The target was an Lrp/AsnC family transcriptional regulator.

Target sequence: MPLAYVLINTARGSEDKVLNELKKVEGIIEVHTLYGMYDIIAKVEIKDTEDKFKENITWKIRRISEVESTITLVVADPY

Starting nanobody, numbered sequentially along the chain like the target: QVQLVESGGGLVQVGGSLRLSCVVSGSIFSTDDVGWYRQAPGKRREMVADILSSGSTYYAGSVKGRFTISRDNAKKTSYLQMNNVKPEDTGVYYCRLFDHTSYWGQGTQVTVSS

Folding the sequences together gives this model.
């Protein structure tokens, strides 16, 4: 249950650089490049309250200057 | 359409002070995070300071204790107070708004002279 996925678009040509910076961010379990509308997906564990998660994880992604947009999808229960 | 306009840049002597402003239009502003970034010639653009919609602030180590970021939601404006400036503070300063997408201003030049 305590999982989220962050979809990330980057400045053109910076995908690998952003990927490498994301690998250093505590709380990110997996990162992958994508084909399609988004460049990167990051799987993250939600360890804090929802508000604290936004400040800790979302800010750490957004502070990377080549990150152009993010969408956060919080995992719902399967049923 | 979101627009960001920086102002307040210019020439400042080492040890002096300068206040930058970023006026935002076309957004709610109060729900957005605001950052200041700088780029010196031949260098990558780097984060200087962030102020989140919550009011939490973050600073690059090189400016801690010298720079202060603030926001005035009623005026849709962010300020960067630069005190005790050093030659390495020279560069173009950009305002950044992040609501899910980054929006950037055009930048304002700060030049620190000895």

All the structures and outcomes here were computed, with each predicted complex judged at its interface, and none was measured.

The first mutant combined Leu52Lys in the binder's CDR2 with Arg96Gln and Ser102Tyr in CDR3, and it was expected to be a much weaker binder than the starting design. Leu52 had rested against the target's Glu55 and Trp59. Arg96 had hydrogen-bonded to the target backbone at Arg62, Ile64 and Val67, and Ser102 to the backbone at Val67 and Glu68. The mutant could not be placed reliably on the target. Glutamine lacks arginine's reach and tyrosine needs far more room than serine, but any of the three edits could have been responsible. The starting design remained the parent sequence.

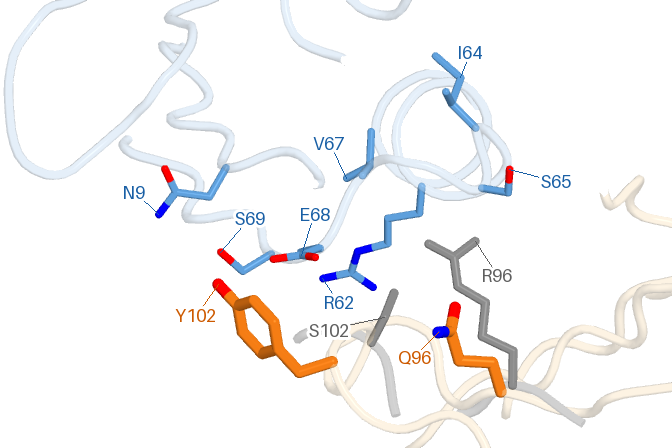
Arg96Gln and Ser102Tyr overlaid on the parent's pose near target Arg62, Val67 and Glu68, with old side chains in gray, new ones in orange and target residues in blue. The close-ups each come from a single predicted structure, whose polar contacts are dashed; the text counts only contacts that most of the models share.

Next came Ser56Tyr and Tyr58Ile in CDR2, with His100Tyr in CDR3. Together they were expected to hurt. In the parent sequence, Ser56 hydrogen-bonded to the target's Glu55, Tyr58 lay against its Trp59, and the main chain of His100 paired with that of its Thr70. Trading a flat ring for a branched isoleucine may have spoiled the fit to Trp59, though without a dependable pose the edits could not be told apart. None was kept.

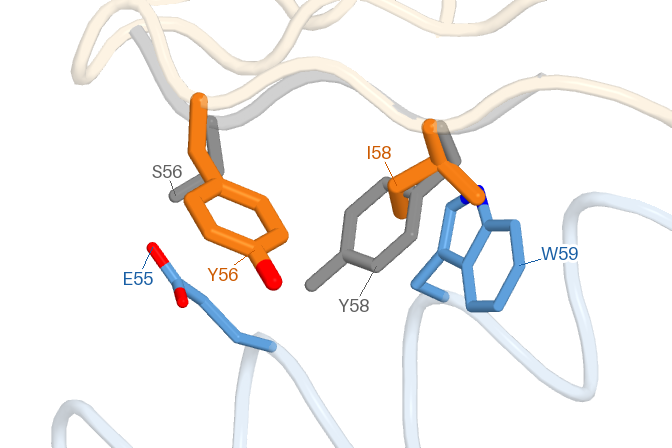
Tyr58Ile and Ser56Tyr superimposed on the parent's pose, beside target Glu55 and Trp59.

Phe98Ser, His100Lys and Ser102Asp, all in CDR3, were expected to weaken binding greatly. Phe98 had nestled against the target's Arg62, Val67 and Ser69, while the other two residues had made backbone hydrogen bonds to the strand carrying Glu68 and Thr70. No clear binding mode emerged. Serine gave up the ring's packing surface, and aspartate would have brought negative charge toward Glu68, so there was more than one plausible cause. The parent sequence stayed.

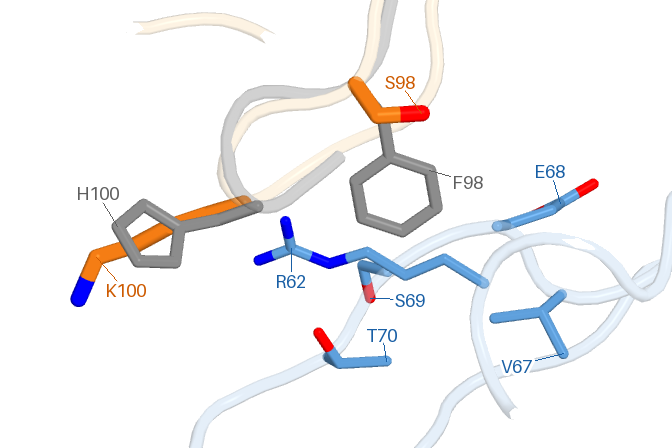
Phe98Ser and His100Lys shown on the parent's pose, with target Arg62 and Val67 through Thr70.

Phe98Leu was then tried alone, and it too was expected to hurt badly. The prediction no longer settled on a complex. Leucine is still hydrophobic, so greasiness alone seemed insufficient here. A broad, flat ring probably suited the surface around the target's Arg62, since aromatic rings pack well along arginine side chains. The binder kept Phe98.

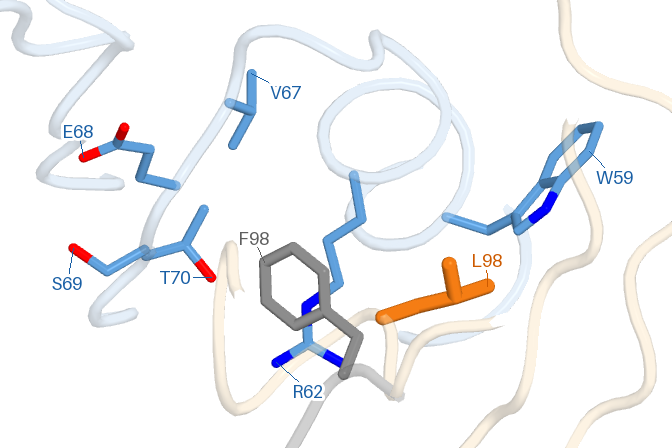
Phe98Leu laid onto the parent's pose among target Trp59, Arg62, Val67 and Ser69.

With Tyr58Trp as its only edit, the nanobody was expected to be a far weaker binder. Tyr58 had packed against the target's Trp59, and the mutant had no trustworthy pose. The larger ring may not have fitted with the surrounding residues as they stood. The parent sequence was unchanged.

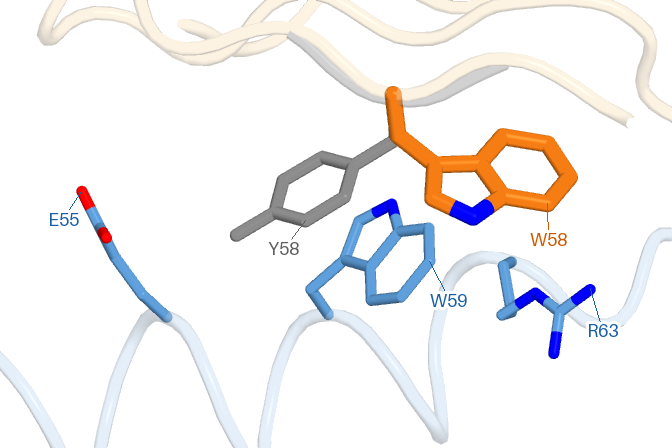
Tyr58Trp overlaid on the parent's pose near target Glu55, Trp59 and Arg63.

The following mutant carried Leu52Thr, Ser54Phe and Tyr58Arg in CDR2, a set expected to hurt a great deal. Leu52 and Tyr58 had both leaned on the target's Trp59, and Ser54 had hydrogen-bonded to its Glu55. Again the placement was uncertain. The edits made both partners of Trp59 more polar and removed the serine hydroxyl, any of which might have mattered. They were dropped.

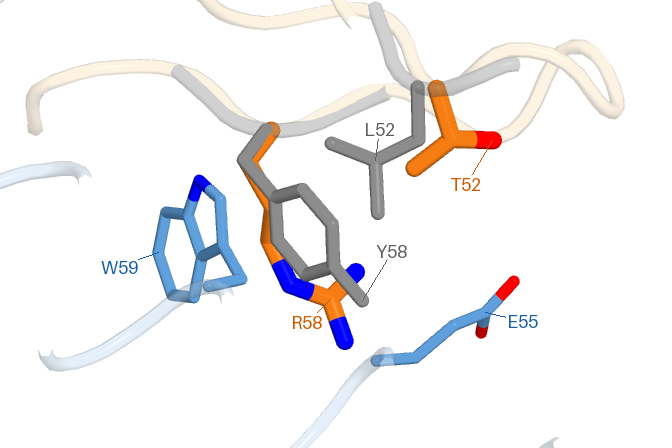
Tyr58Arg and Leu52Thr superimposed on the parent's pose, with target Glu55 and Trp59.

Thr101Val, in CDR3, was expected to make little difference. The threonine had only grazed the target's Glu68 and Ser69, and the valine packed against Ser69. The two side chains have nearly the same shape, which probably explains why swapping a hydroxyl for a methyl was tolerated. The parent sequence retained threonine.

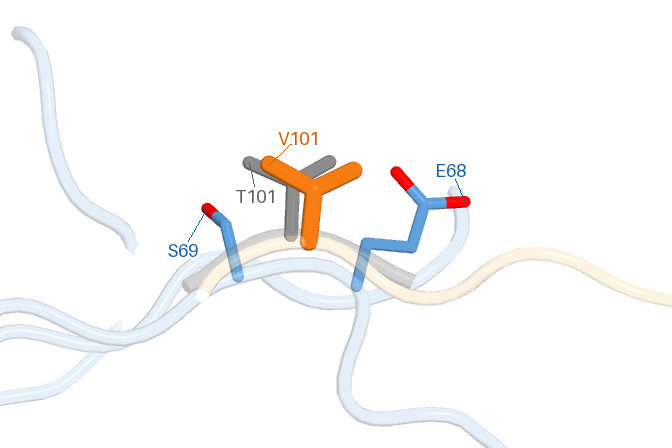
Thr101Val beside target Glu68 and Ser69.

Ser56Pro and Tyr58Trp in CDR2 were then combined with His100Gly in CDR3, and this mutant was expected to be a stronger binder. Pro56 packed against the target's Glu55, where serine had made a hydrogen bond. Trp58 lay against Trp59, as tyrosine had. Gly100 preserved the backbone hydrogen bond to Thr70, which needs no side chain. Elsewhere, the binder's Asp33 now packed against the target's Arg62 and its Asp50 gained a salt bridge to that arginine, although Arg96 brought a like charge close and Phe98 lost touch with Val67.

No single edit could take the credit. Still, Tyr58Trp alone had been expected to hurt badly, so its effect evidently depended on its companions. Perhaps the rigid proline shaped CDR2 to accommodate the larger ring. This mutant became the parent sequence.

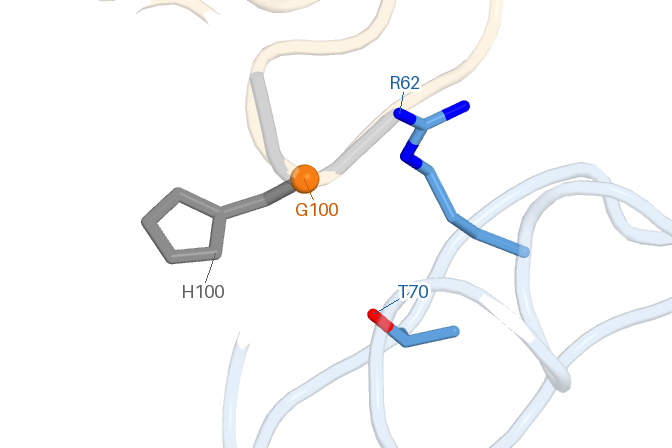
His100Gly with target Arg62 and Thr70.

On that background, Phe98Gln was expected to hurt severely. The phenylalanine now sat against the target's Arg62 and Thr70, and with glutamine there was no convincing pose. Neither a smaller hydrophobic side chain nor a polar one had substituted for it, which strengthened the case for the ring. Phe98 stayed.

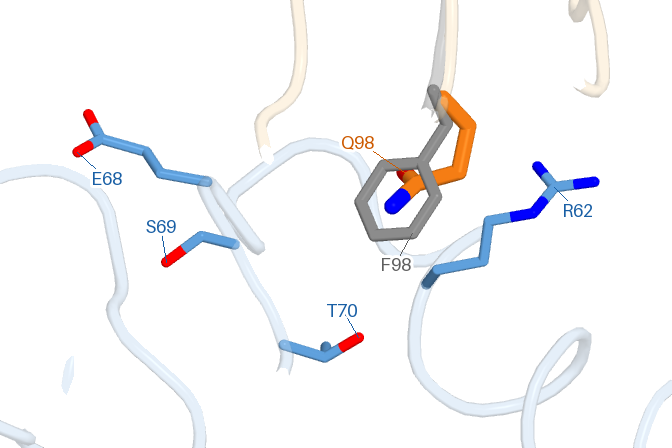
Phe98Gln shown on the parent's pose near target Arg62 and Thr70.

Asp32Tyr, in CDR1, was expected to give a much stronger binder. Neither the aspartate nor the tyrosine made a lasting contact with the target. The differences appeared in CDR2, where the binder's Leu52 left Glu55 and packed against the target's Lys52 and Phe53, and Pro56 also reached Phe53. These nonpolar side chains were natural partners for a phenyl ring and the hydrocarbon stem of a lysine. The effect was presumably indirect, though the contacts did not reveal how it arose. Tyr32 was carried into the parent sequence.

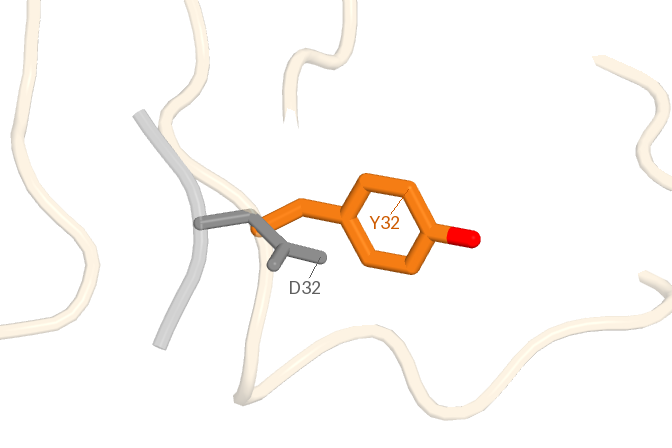
Asp32Tyr, with no target residue near enough to be drawn.

A far weaker binder was expected from Leu52Arg. In place of leucine's packing against the target's Lys52 and Phe53, the arginine hydrogen-bonded to the backbone of Glu55, lay on Trp59 and came close to the positive Arg62. The binder's Pro56 and Trp58 both lost Phe53. The new hydrogen bond apparently could not make up for charge repulsion and a disrupted hydrophobic cluster, and leucine was retained.

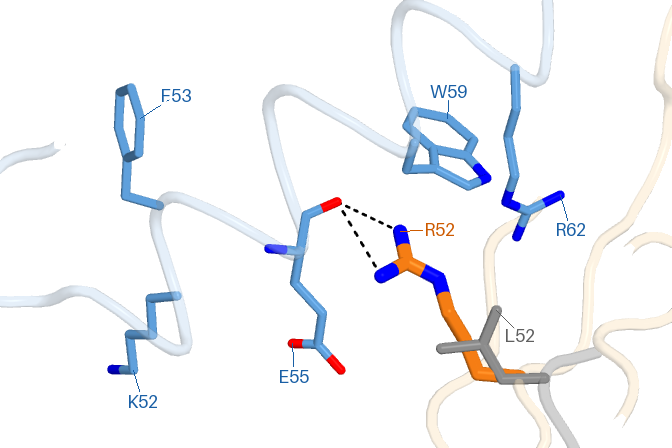
Leu52Arg among target Lys52, Phe53, Glu55, Trp59 and Arg62.

Thr101Ile was expected to hurt considerably. The binder's Thr101 still only brushed the target's Glu68 and Ser69, yet the mutant could not be docked with any certainty. Such light contacts did not explain the result. Isoleucine may have been too large where valine had fitted, but valine had been tried in an earlier parent sequence. The edit was left out.

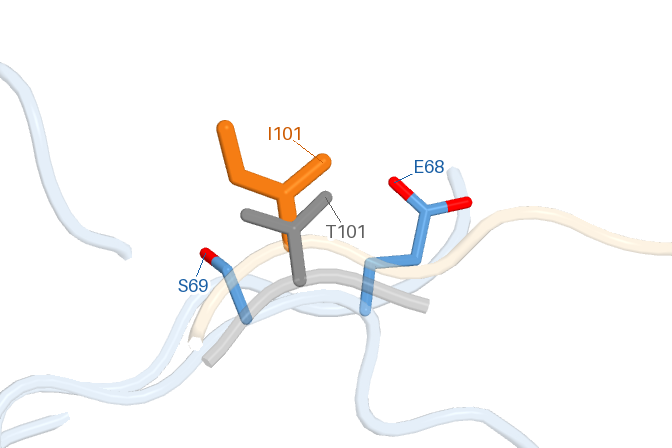
Thr101Ile next to target Glu68 and Ser69.

For Thr57Met, in CDR2, the expectation was much weaker binding. Both side chains merely skimmed the target's Phe53, but the binder's Leu52 lost its packing on Lys52, and Trp58 lost Arg63. Threonine branches close to the backbone and may have held the loop in a shape that flexible methionine did not. It remained in the parent sequence.

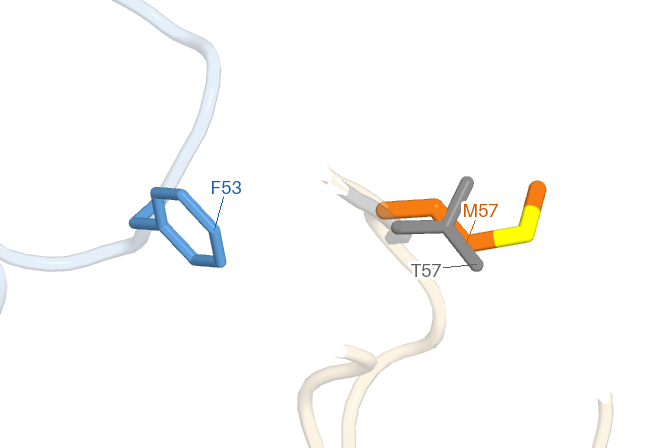
Thr57Met near target Phe53.

Ser102Ala, in CDR3, was expected to help. The serine hydroxyl had hydrogen-bonded to the target backbone at Val67 and Glu68. Alanine gave up those bonds while keeping both the main-chain hydrogen bond to Glu68 and the packing against it. A hydroxyl must shed water to enter an interface, and its bonds here may not have repaid that cost. This mutant took over as the parent sequence.

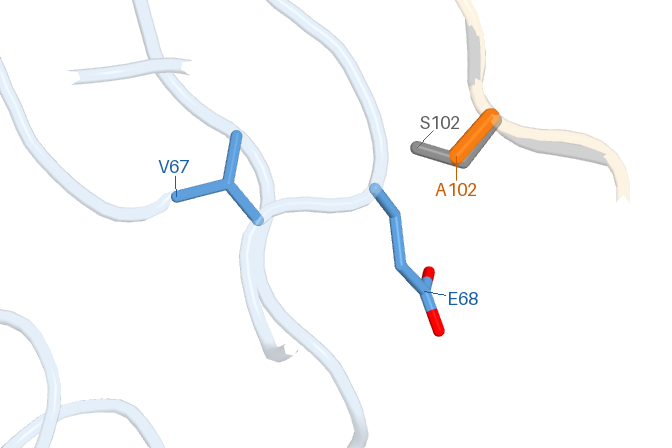
Ser102Ala against target Val67 and Glu68.

Pro56Gln, in CDR2, was expected to hurt substantially. Proline had packed against the target's Lys52 and Phe53, whereas glutamine made only glancing contact with Glu55. The binder's Leu52 lost Lys52 and Phe53 as well, and Met47 lost Arg63. New contacts from Arg96 to the Ile64 backbone and from Phe98 to Ser69 did not compensate. Proline's compact, rigid ring seemed to support its neighbours' packing as well as its own, and it was kept.

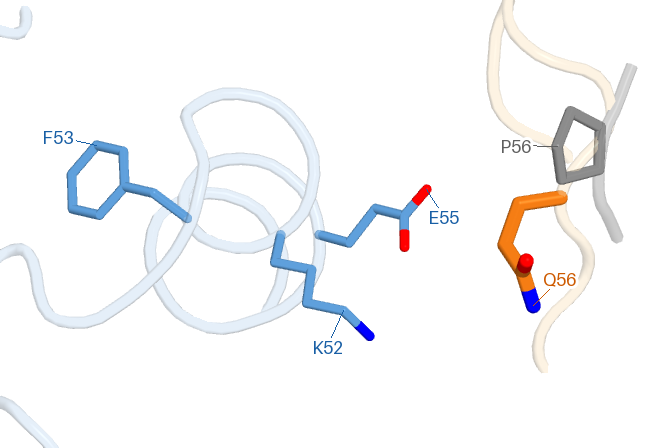
Pro56Gln with target Lys52, Phe53 and Glu55.

With Arg96Thr, in CDR3, the nanobody was expected to be a much weaker binder. Arginine had hydrogen-bonded to the target backbone at Arg62 and Val67, despite lying near Arg62's positive charge. Threonine held no stable contact, and the pose shifted. In the framework, Tyr37 lost the target's Arg63 and Ser65, and Arg44 lost its salt bridge to Glu21. New contacts, including a salt bridge from the binder's Asp33 to the target's Lys54, did not offset this. The long arginine probably anchored the pose, and it stayed.

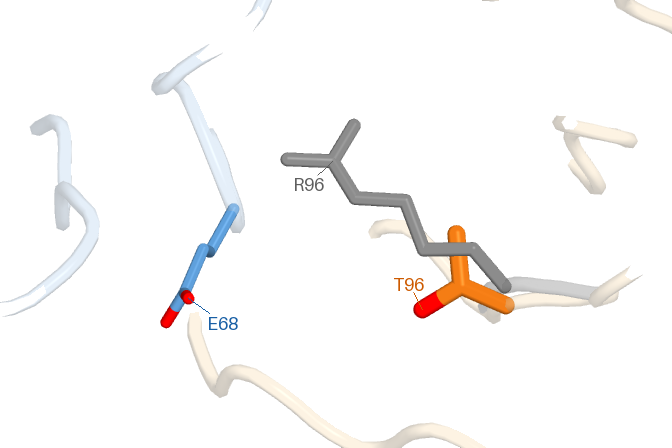
Arg96Thr near target Glu68, with the parent laid onto the mutant's pose.

The best design overall therefore carried Asp32Tyr, Ser56Pro, Tyr58Trp, His100Gly and Ser102Ala. It was expected to be a far stronger binder than the starting nanobody, and its interface was predicted with confidence.

Final sequence: QVQLVESGGGLVQVGGSLRLSCVVSGSIFSTYDVGWYRQAPGKRREMVADILSSGPTWYAGSVKGRFTISRDNAKKTSYLQMNNVKPEDTGVYYCRLFDGTAYWGQGTQVTVSS

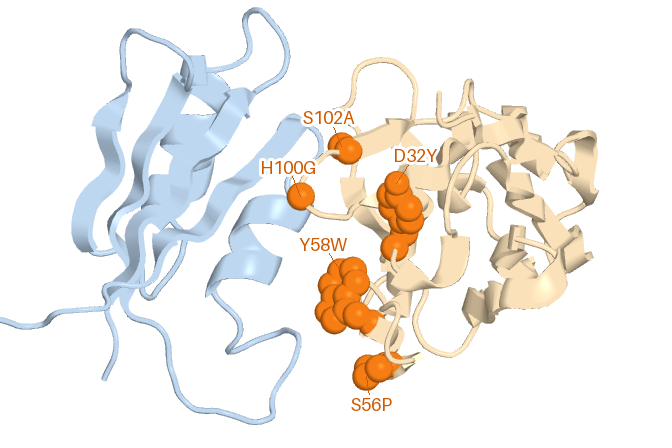
The whole final complex, with the target in pale blue, the binder in pale orange and side chains that differ from the start as orange spheres.

The predictions favored a binder that met the target's helix, at Trp59, Arg62 and Arg63, with both rings and charges. Phe98 packed against Arg62, Asp33 and Asp50 formed salt bridges to it, and Arg96 reached its backbone and that of Val67. In CDR2 they favored nonpolar Leu52 and Pro56 against the target's Lys52 and Phe53, with Trp58 spanning Phe53, Trp59 and Arg63. That tryptophan was favored only in designs that also had Pro56 and Gly100.

Along the target's strand at Glu68 and Thr70, backbone pairing by the small Gly100 and Ala102 sufficed. The binder's framework also contributed, with Tyr37, Arg45 and Trp104 around Ser65, Met47 on Trp59 and Arg63, and Arg44 paired with Glu21 and Glu66, although none of these was varied.

The predictions disfavored losing the ring at binder position 98, shortening Arg96, or putting a positive charge at 52 or a flexible polar side chain at 56. Positions with little or no contact mattered too: tyrosine was strongly favored over aspartate at 32, while methionine at 57 and isoleucine at 101 were expected to hurt badly.